Target, an X8 domain-containing protein: MAANLFAYIFLLLSVGTLRTLEADKTWCVAKPSSSQSELLENVNFACSQVDCRILEKGGACYLPDNLINHASIAMNIYYQCKGRNSWNCHFGNTGLITLTDPSK

Starting nanobody, numbered sequentially along the chain: QVQLQESGGGLVQAGGSLRLSCAASERTFRYSPMGWYRQAPGKEREFVATINFLGYTKYADSVKGRFTISRDNAKNTVYLQMNSLKPEDTAVYYCAAIRYGGGNRYHYWGQGTQVTVSS

Predicted starting complex, target first:
């Protein structure tokens, strides 16, 4: 009886720990200090490599309609598609890795 | 193969207007920044205007206020509305699209269309 309860508690803790590790997904966003020309270059580069239809007018991520939002979403799509390696968020030192989903 | 097709060039009097079009291959250039460069005889090709697929634009100082670039993403076509034309705008106008690879930018060019502005 007691041994089965400890094993059950241990399994629950292990599952909870695994879920916490899976929840540590990362995202790439533009640094607030990025210039307009850097942000434009990041959008142009990222969207040349990945599908950016979500950012077009009427797309799910078009709003808010400003450059830092569009650049952050484009950079993040690229980052996710490349496997979330840290160098895929560099963007000439304009990328910032975060725990917050920028598509919201 | 021709991937960028310009149209709309011609002869126009000073002060007049002209509209250039460039149709691009959607599968090759859907998200490419696109724009216009021009080359007058004996001069280097110079930047005129660019637009990306989200509508962000840049212009050369010499054309600001007179030229307007626009883009129709459904047709993957870029337009250059040229107003208040001057003889110094006379040039071959090239449509351009930019693709990225290996850390480099690659310009792709159309065949060019002649714009002649008579005084």

The structures and binding effects described here are plausible, but all were computed rather than measured.

## Mutant 1

Tyr31Met + Lys58Ser + Arg105Lys was predicted to bind better than the starting nanobody. In CDR1, Met31 still touched target Asp51 and Arg53, but lost the tyrosine's hydrogen bonds and its contact with target Cys47 and Cys52. Lys105 in CDR3 kept the salt bridge to target Glu41 and added packing, while position 58 in CDR2 made no lasting contact. No single swap could be credited, and all three were carried forward as the template.

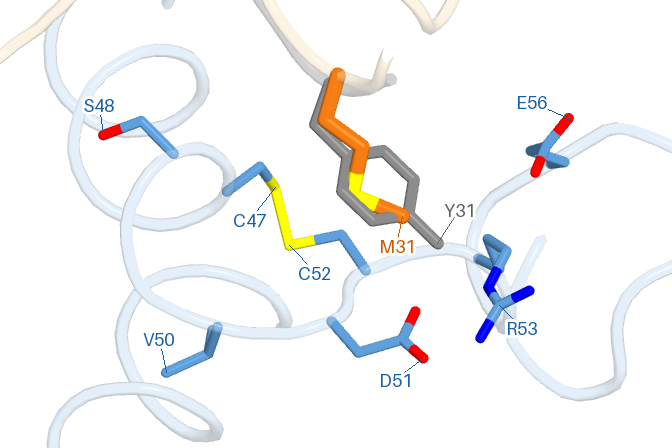
Tyr31Met is shown near target Asp51 and Arg53, with the old side chain gray, the new one orange and target residues blue. In every panel, a dashed line is a polar contact in that particular model; only those that persist from model to model count as bonds in the text.

## Mutant 2

Pro33His + Leu54Met + Ser58Met was expected to reduce affinity sharply. In the template, Pro33 in CDR1 rested on target Asn44, and Leu54 in CDR2 on target Leu55 and His70. The mutant could not be placed reliably, so disruption of this packing was only a possible cause.

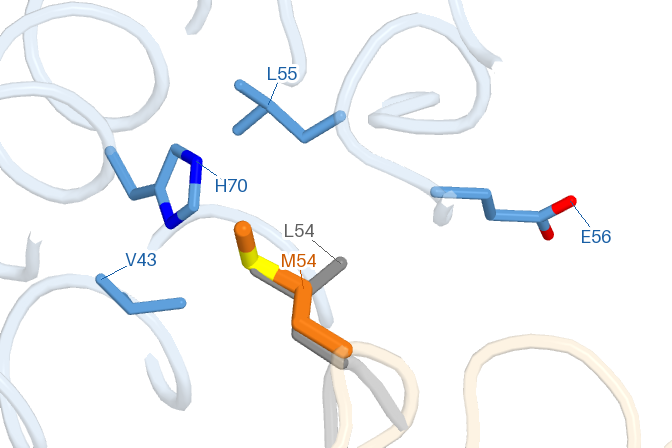
Leu54Met is shown beside target Val43, Leu55 and His70.

## Mutant 3

Phe53Val, in CDR2, was expected to enhance affinity. The phenylalanine had spanned target Cys47, Cys52 and Glu56, whereas valine touched only Cys47. Binder Tyr56 gained a hydrogen bond to the backbone of target Asn66, and binder Met31 exchanged contact with target Arg53 for Ser48. The smaller side chain may have let the neighbouring loops settle more favorably. This mutant became the template.

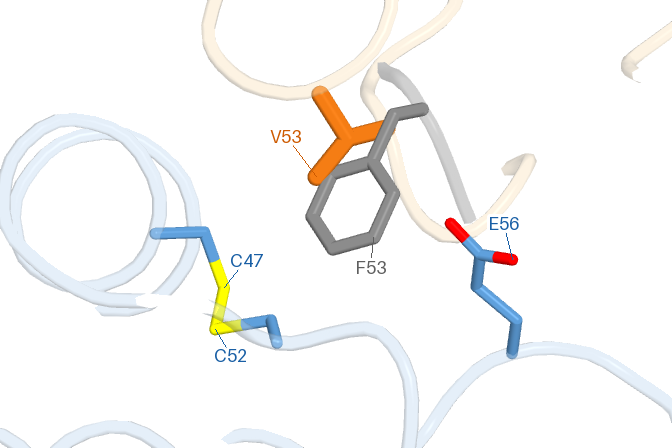
Phe53Val is shown with target Cys47, Cys52 and Glu56.

## Mutant 4

With Arg30Glu + Tyr56Arg, the nanobody was predicted to bind much worse. Arg30 in CDR1 had lain against target Arg53. Tyr56 in CDR2 had contacted target Leu40, Leu67 and His70, hydrogen bonding to His70 and the backbone of Asn66 and Leu67. Arginine probably suited this partly nonpolar patch poorly, but no dependable complex emerged to show it.

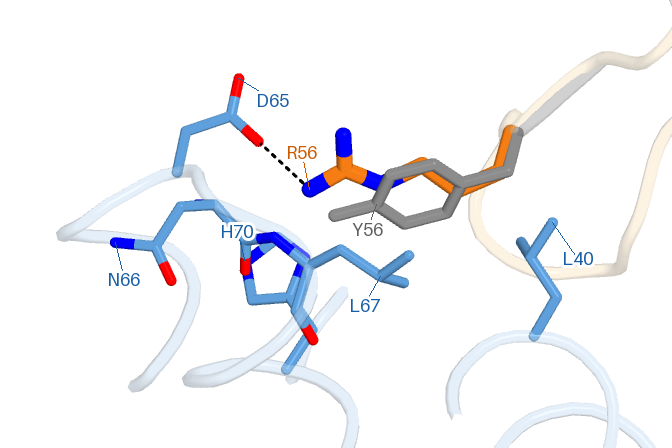
Tyr56Arg appears among target Leu40, Asn66, Leu67 and His70.

## Mutant 5

Asn52His + Lys105Arg was expected to reduce affinity greatly. Asn52 in CDR2 had hydrogen bonded to target Asn44, and binder Lys105 had paired with target Glu41. Since arginine preserved the positive charge, the bulkier histidine was the likelier cause, although the mutant's binding geometry remained uncertain.

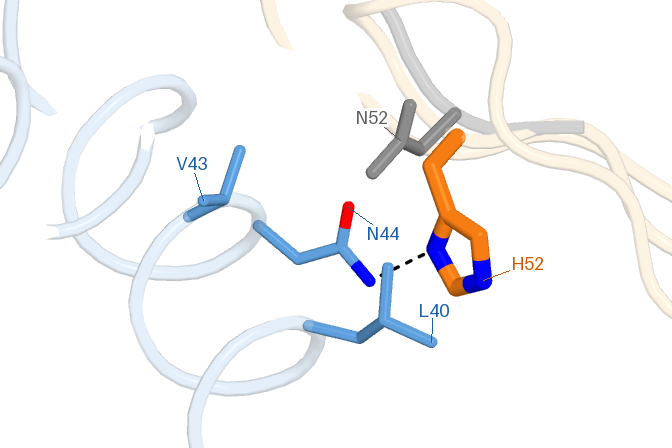
Asn52His is drawn near target Leu40, Val43 and Asn44.

## Mutant 6

The combination Val53Phe + Arg99Pro + Lys105Arg was predicted to bind far worse than the template. The restored phenylalanine met target Cys52, Arg53 and Glu56 instead of Cys47, while Arg105 maintained the salt bridge to target Glu41. Position 99 in CDR3 had no persistent target contact before or after, so any harm from proline presumably came through the shape of the loop.

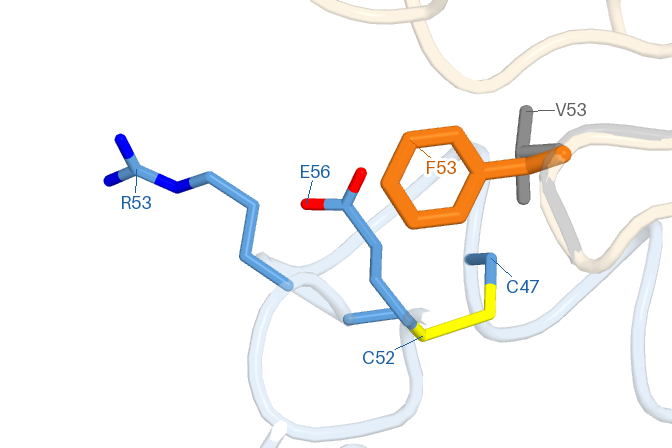
Val53Phe is drawn with target Cys47, Cys52, Arg53 and Glu56.

## Mutant 7

Pro33Gln was expected to reduce affinity. Proline had sat against target Asn44, which glutamine only grazed, and binder Tyr56 lost its hydrogen bond to target Asn66. New contacts from binder Met31 to target Val50 and from binder Tyr100 to target Gln49 apparently did not compensate. The compact, rigid proline may have helped position CDR1.

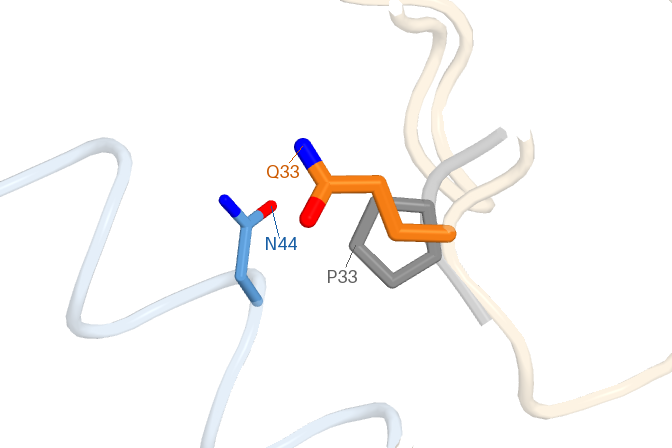
Pro33Gln is shown next to target Asn44.

## Mutant 8

For Leu54Arg + Tyr56Phe + Tyr100Leu, predicted binding was much worse. The swaps put a charge where leucine had met target Val43, Leu55 and His70, and removed the hydrogen-bonding hydroxyl of binder Tyr56. In CDR3, they also replaced a tyrosine that had covered target Asn44, Phe45 and Ser48 and hydrogen bonded to Glu41. Any of these could have mattered, and the mutant had no well-defined placement.

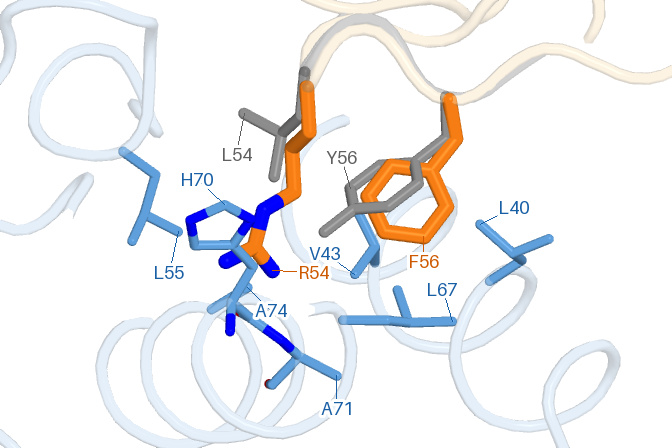
Tyr56Phe and Leu54Arg are overlaid on the template's pose near target Leu40, Val43, Leu55, Leu67 and His70.

## Mutant 9

On its own, Arg30Glu was predicted to make the nanobody bind worse. Arg30 had packed against target Arg53 despite their shared charge. Glutamate, although complementary in charge, formed no stable contact, and binder Arg27 now lay close to target Arg53. The lost packing may have outweighed any electrostatic relief. The milder outcome than in mutant 4 suggested that Tyr56Arg had added harm there.

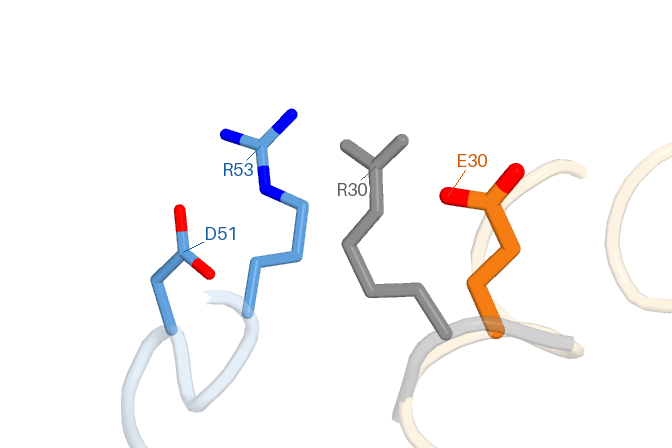
Arg30Glu appears beside target Asp51 and Arg53.

## Mutant 10

The swap Leu54Tyr was expected to reduce affinity substantially. Leucine had fitted among target Val43, Leu55 and His70, and no convincing bound arrangement was found with tyrosine. The large, rigid ring probably did not match the space available.

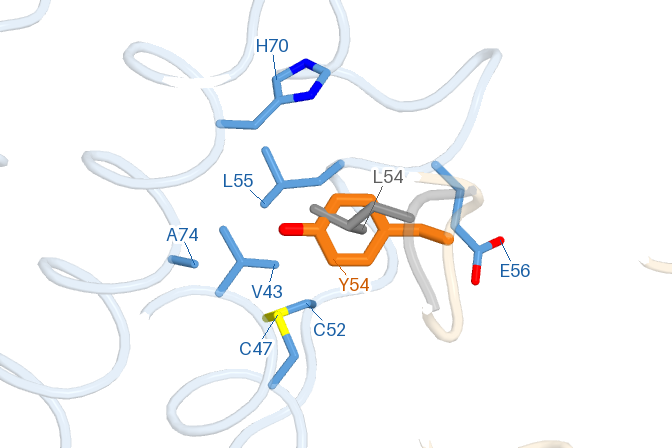
Leu54Tyr is drawn among target Val43, Leu55, His70 and Ala74.

## Mutant 11

A nanobody carrying Val53Phe + Lys105Arg was predicted to bind worse. Phenylalanine again contacted target Cys52, Arg53 and Glu56 rather than Cys47, and binder Tyr56 lost its bond to target Asn66. Arg105 still paired with target Glu41, which pointed to the phenylalanine, in agreement with mutant 3. Mutant 6 differed only by Arg99Pro and fared worse still, implying a separate cost for that proline.

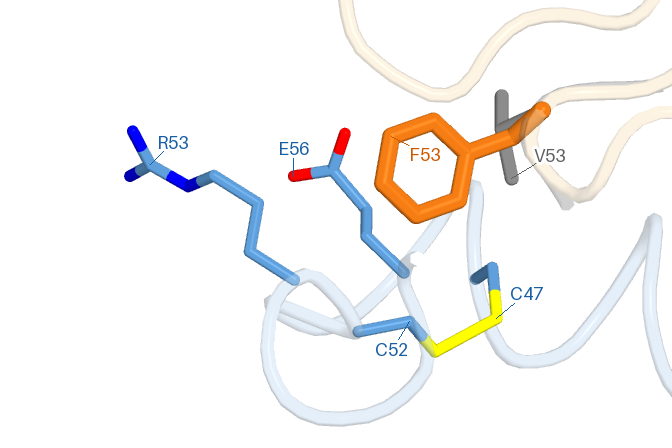
Val53Phe appears near target Cys47, Cys52, Arg53 and Glu56.

## Mutant 12

Asn52Phe + Tyr100His brought a large drop in expected affinity. Both original residues had engaged target Asn44, Asn52 by a hydrogen bond and Tyr100 by packing. A phenylalanine side chain could not supply that bond, and histidine may have been too short to reach target Glu41. The modelled complex was too uncertain to separate these effects.

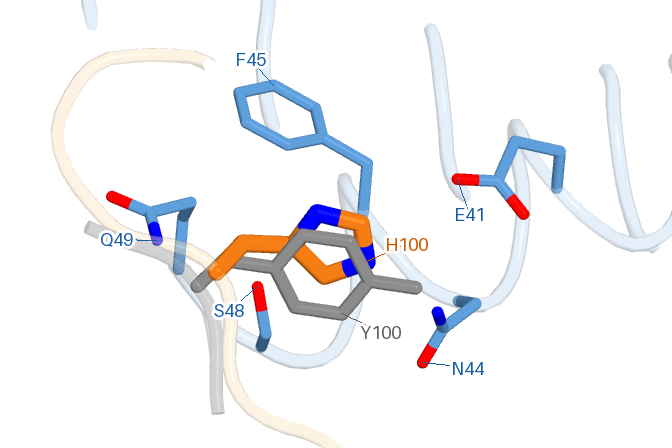
Tyr100His is shown with target Glu41, Asn44, Phe45 and Ser48.

## Mutant 13

Arg30Thr + Pro33Thr + Leu54Thr was predicted to bind far worse. Short, polar threonines replaced side chains that had packed, respectively, against target Arg53, Asn44 and the patch around Leu55. Lost packing at several sites was a reasonable explanation, though the mutant's own contacts could not be established.

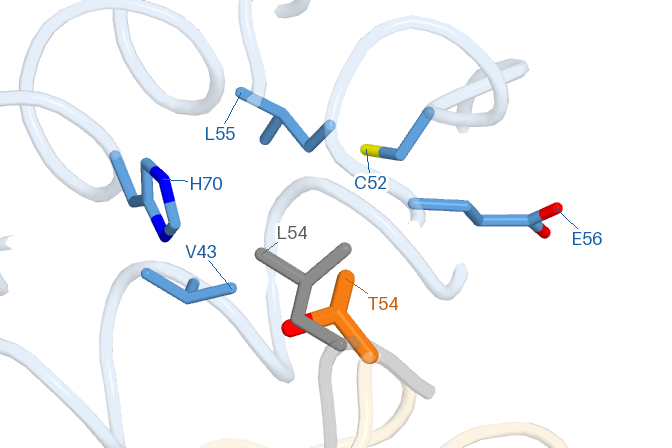
Leu54Thr appears with target Val43, Leu55 and His70.

## Mutant 14

Together, Met31Tyr + Lys105Arg were expected to enhance affinity. Tyr31 kept the methionine's contact with target Ser48 and extended to Val50, a different footing from the one it had in the starting nanobody. Arg105 retained the salt bridge to target Glu41, while binder Tyr56 lost its bond to target Asn66. Broader aromatic packing may have explained the gain, but neither swap was tested alone. Both entered the template.

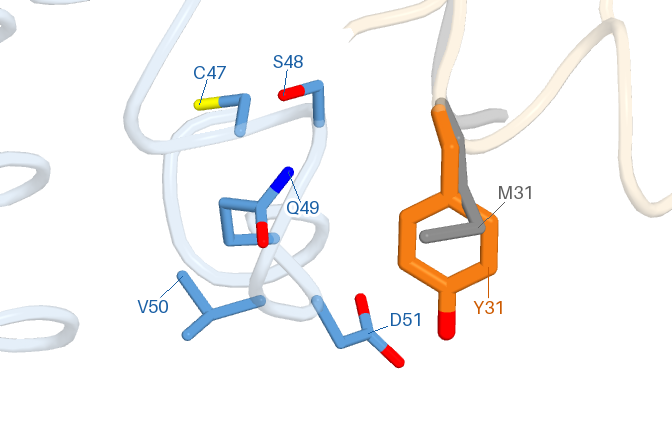
Met31Tyr is drawn near target Ser48, Val50 and Asp51.

## Mutant 15

The Tyr100Gln mutant was predicted to bind worse than the new template. Glutamine kept contact with target Phe45 but gave up the packing on Asn44 and Ser48 and the hydrogen bond to Glu41. Binder Tyr56 also lost its bond to the backbone of target Leu67. This helical surface seemed to favor a broad ring with a polar tip.

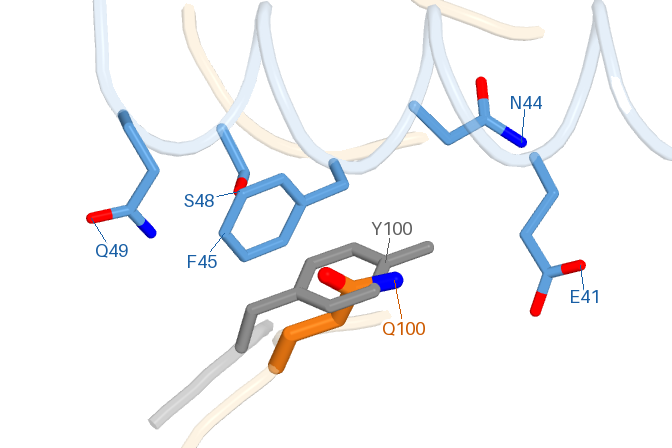
Tyr100Gln appears beside target Glu41, Asn44, Phe45 and Ser48.

## Mutant 16

Leu54Glu was expected to reduce affinity severely. Leucine had lain against target Val43 and Leu55, nonpolar side chains that offer a carboxylate nothing in return for shedding its water. No reliable complex was obtained. Together with mutant 10, this suggested that the site needed both nonpolar character and a suitable size.

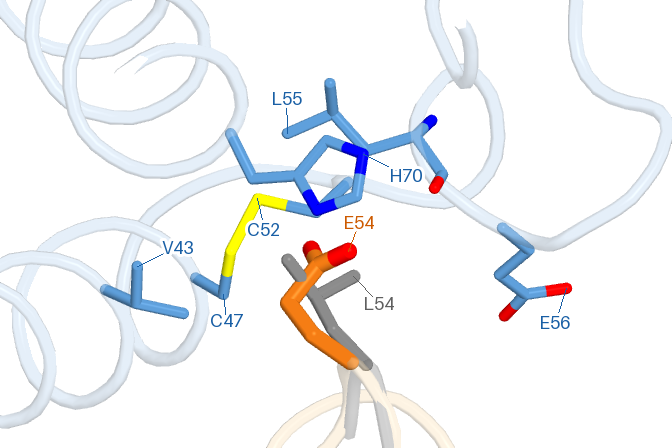
Leu54Glu is superimposed on the template's pose near target Val43, Leu55 and Glu56.

## Mutant 17

With Arg30Glu + Asn52Val, binding was predicted to be much worse. The swaps removed the arginine that had leaned on target Arg53 and the amide that had hydrogen bonded to target Asn44, and the mutant's orientation was unresolved. Arg30Glu alone had cost less on an earlier template, so Asn52Val probably contributed.

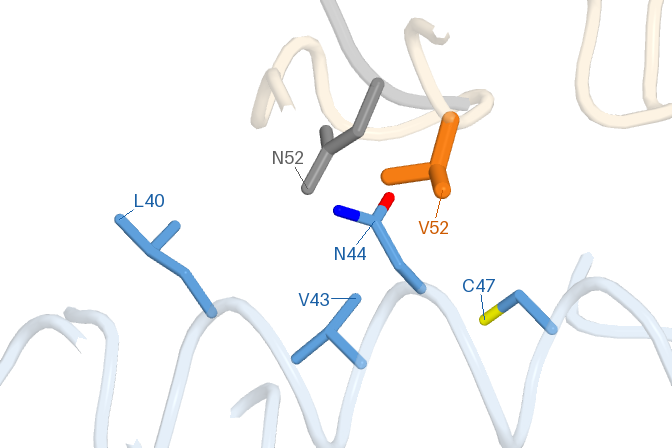
Asn52Val is shown near target Val43, Asn44 and Cys47.

## Mutant 18

Arg30Lys was expected to reduce affinity. Lysine gained packing and a salt bridge with target Asp51, but stayed near the positive charge of target Arg53 without packing against it. Arginine's flat guanidinium group may have made a contact worth more than the new ion pair.

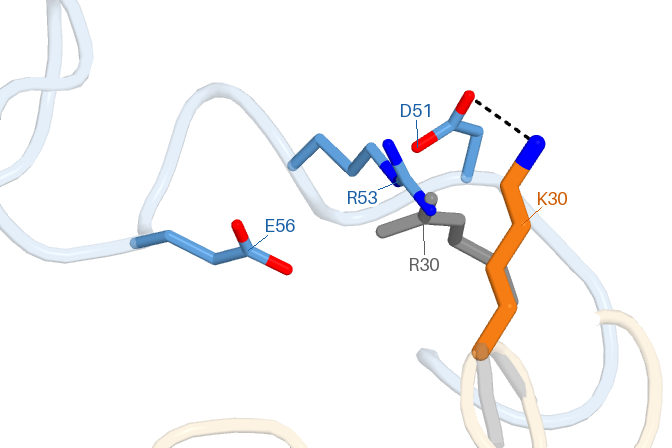
Arg30Lys is drawn with target Asp51, Arg53 and Glu56.

## Final design and target preferences

Mutant 14 was the best design overall: QVQLQESGGGLVQAGGSLRLSCAASERTFRYSPMGWYRQAPGKEREFVATINVLGYTSYADSVKGRFTISRDNAKNTVYLQMNSLKPEDTAVYYCAAIRYGGGNRYHYWGQGTQVTVSS

It was predicted to bind far better than the starting nanobody. Because positions 31 and 105 had reverted, it differed only by Phe53Val + Lys58Ser, and of these only Phe53Val had been tested alone.

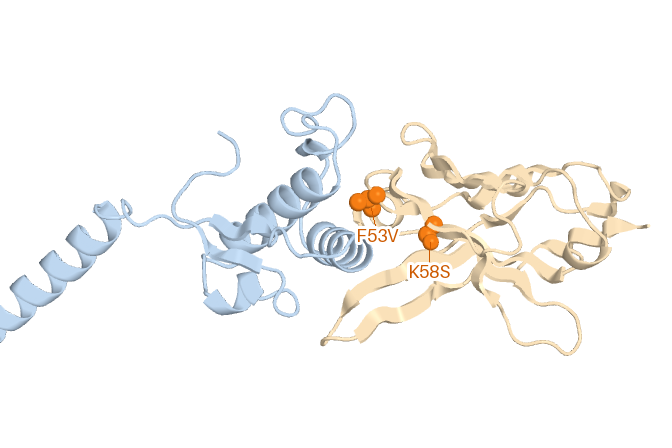
The whole final complex is shown with the target pale blue, the binder pale orange and the side chains from Phe53Val and Lys58Ser as orange spheres.

The predictions favored a binder with aliphatic side chains of modest size in CDR2: Val53 against target Cys47, and Leu54 against target Val43 and Leu55. They favored tyrosines around these, with binder Tyr31 on target Ser48 and Val50, binder Tyr56 on target Leu40, Leu67 and His70, and binder Tyr100 along the target helix from Glu41 to Ser48. Target Asn44 was best served by the binder's compact Pro33 and hydrogen-bonding Asn52, and target Arg53 by packing from binder Arg30. Either arginine or lysine at binder position 105 paired with target Glu41.

The predictions disfavored phenylalanine at binder position 53, a bulky or charged residue at 54, glutamine at 33 or 100, glutamate or lysine at 30, and proline at 99. Replacing binder Asn52 or Tyr56 also appeared costly, although those swaps were tested only in combinations.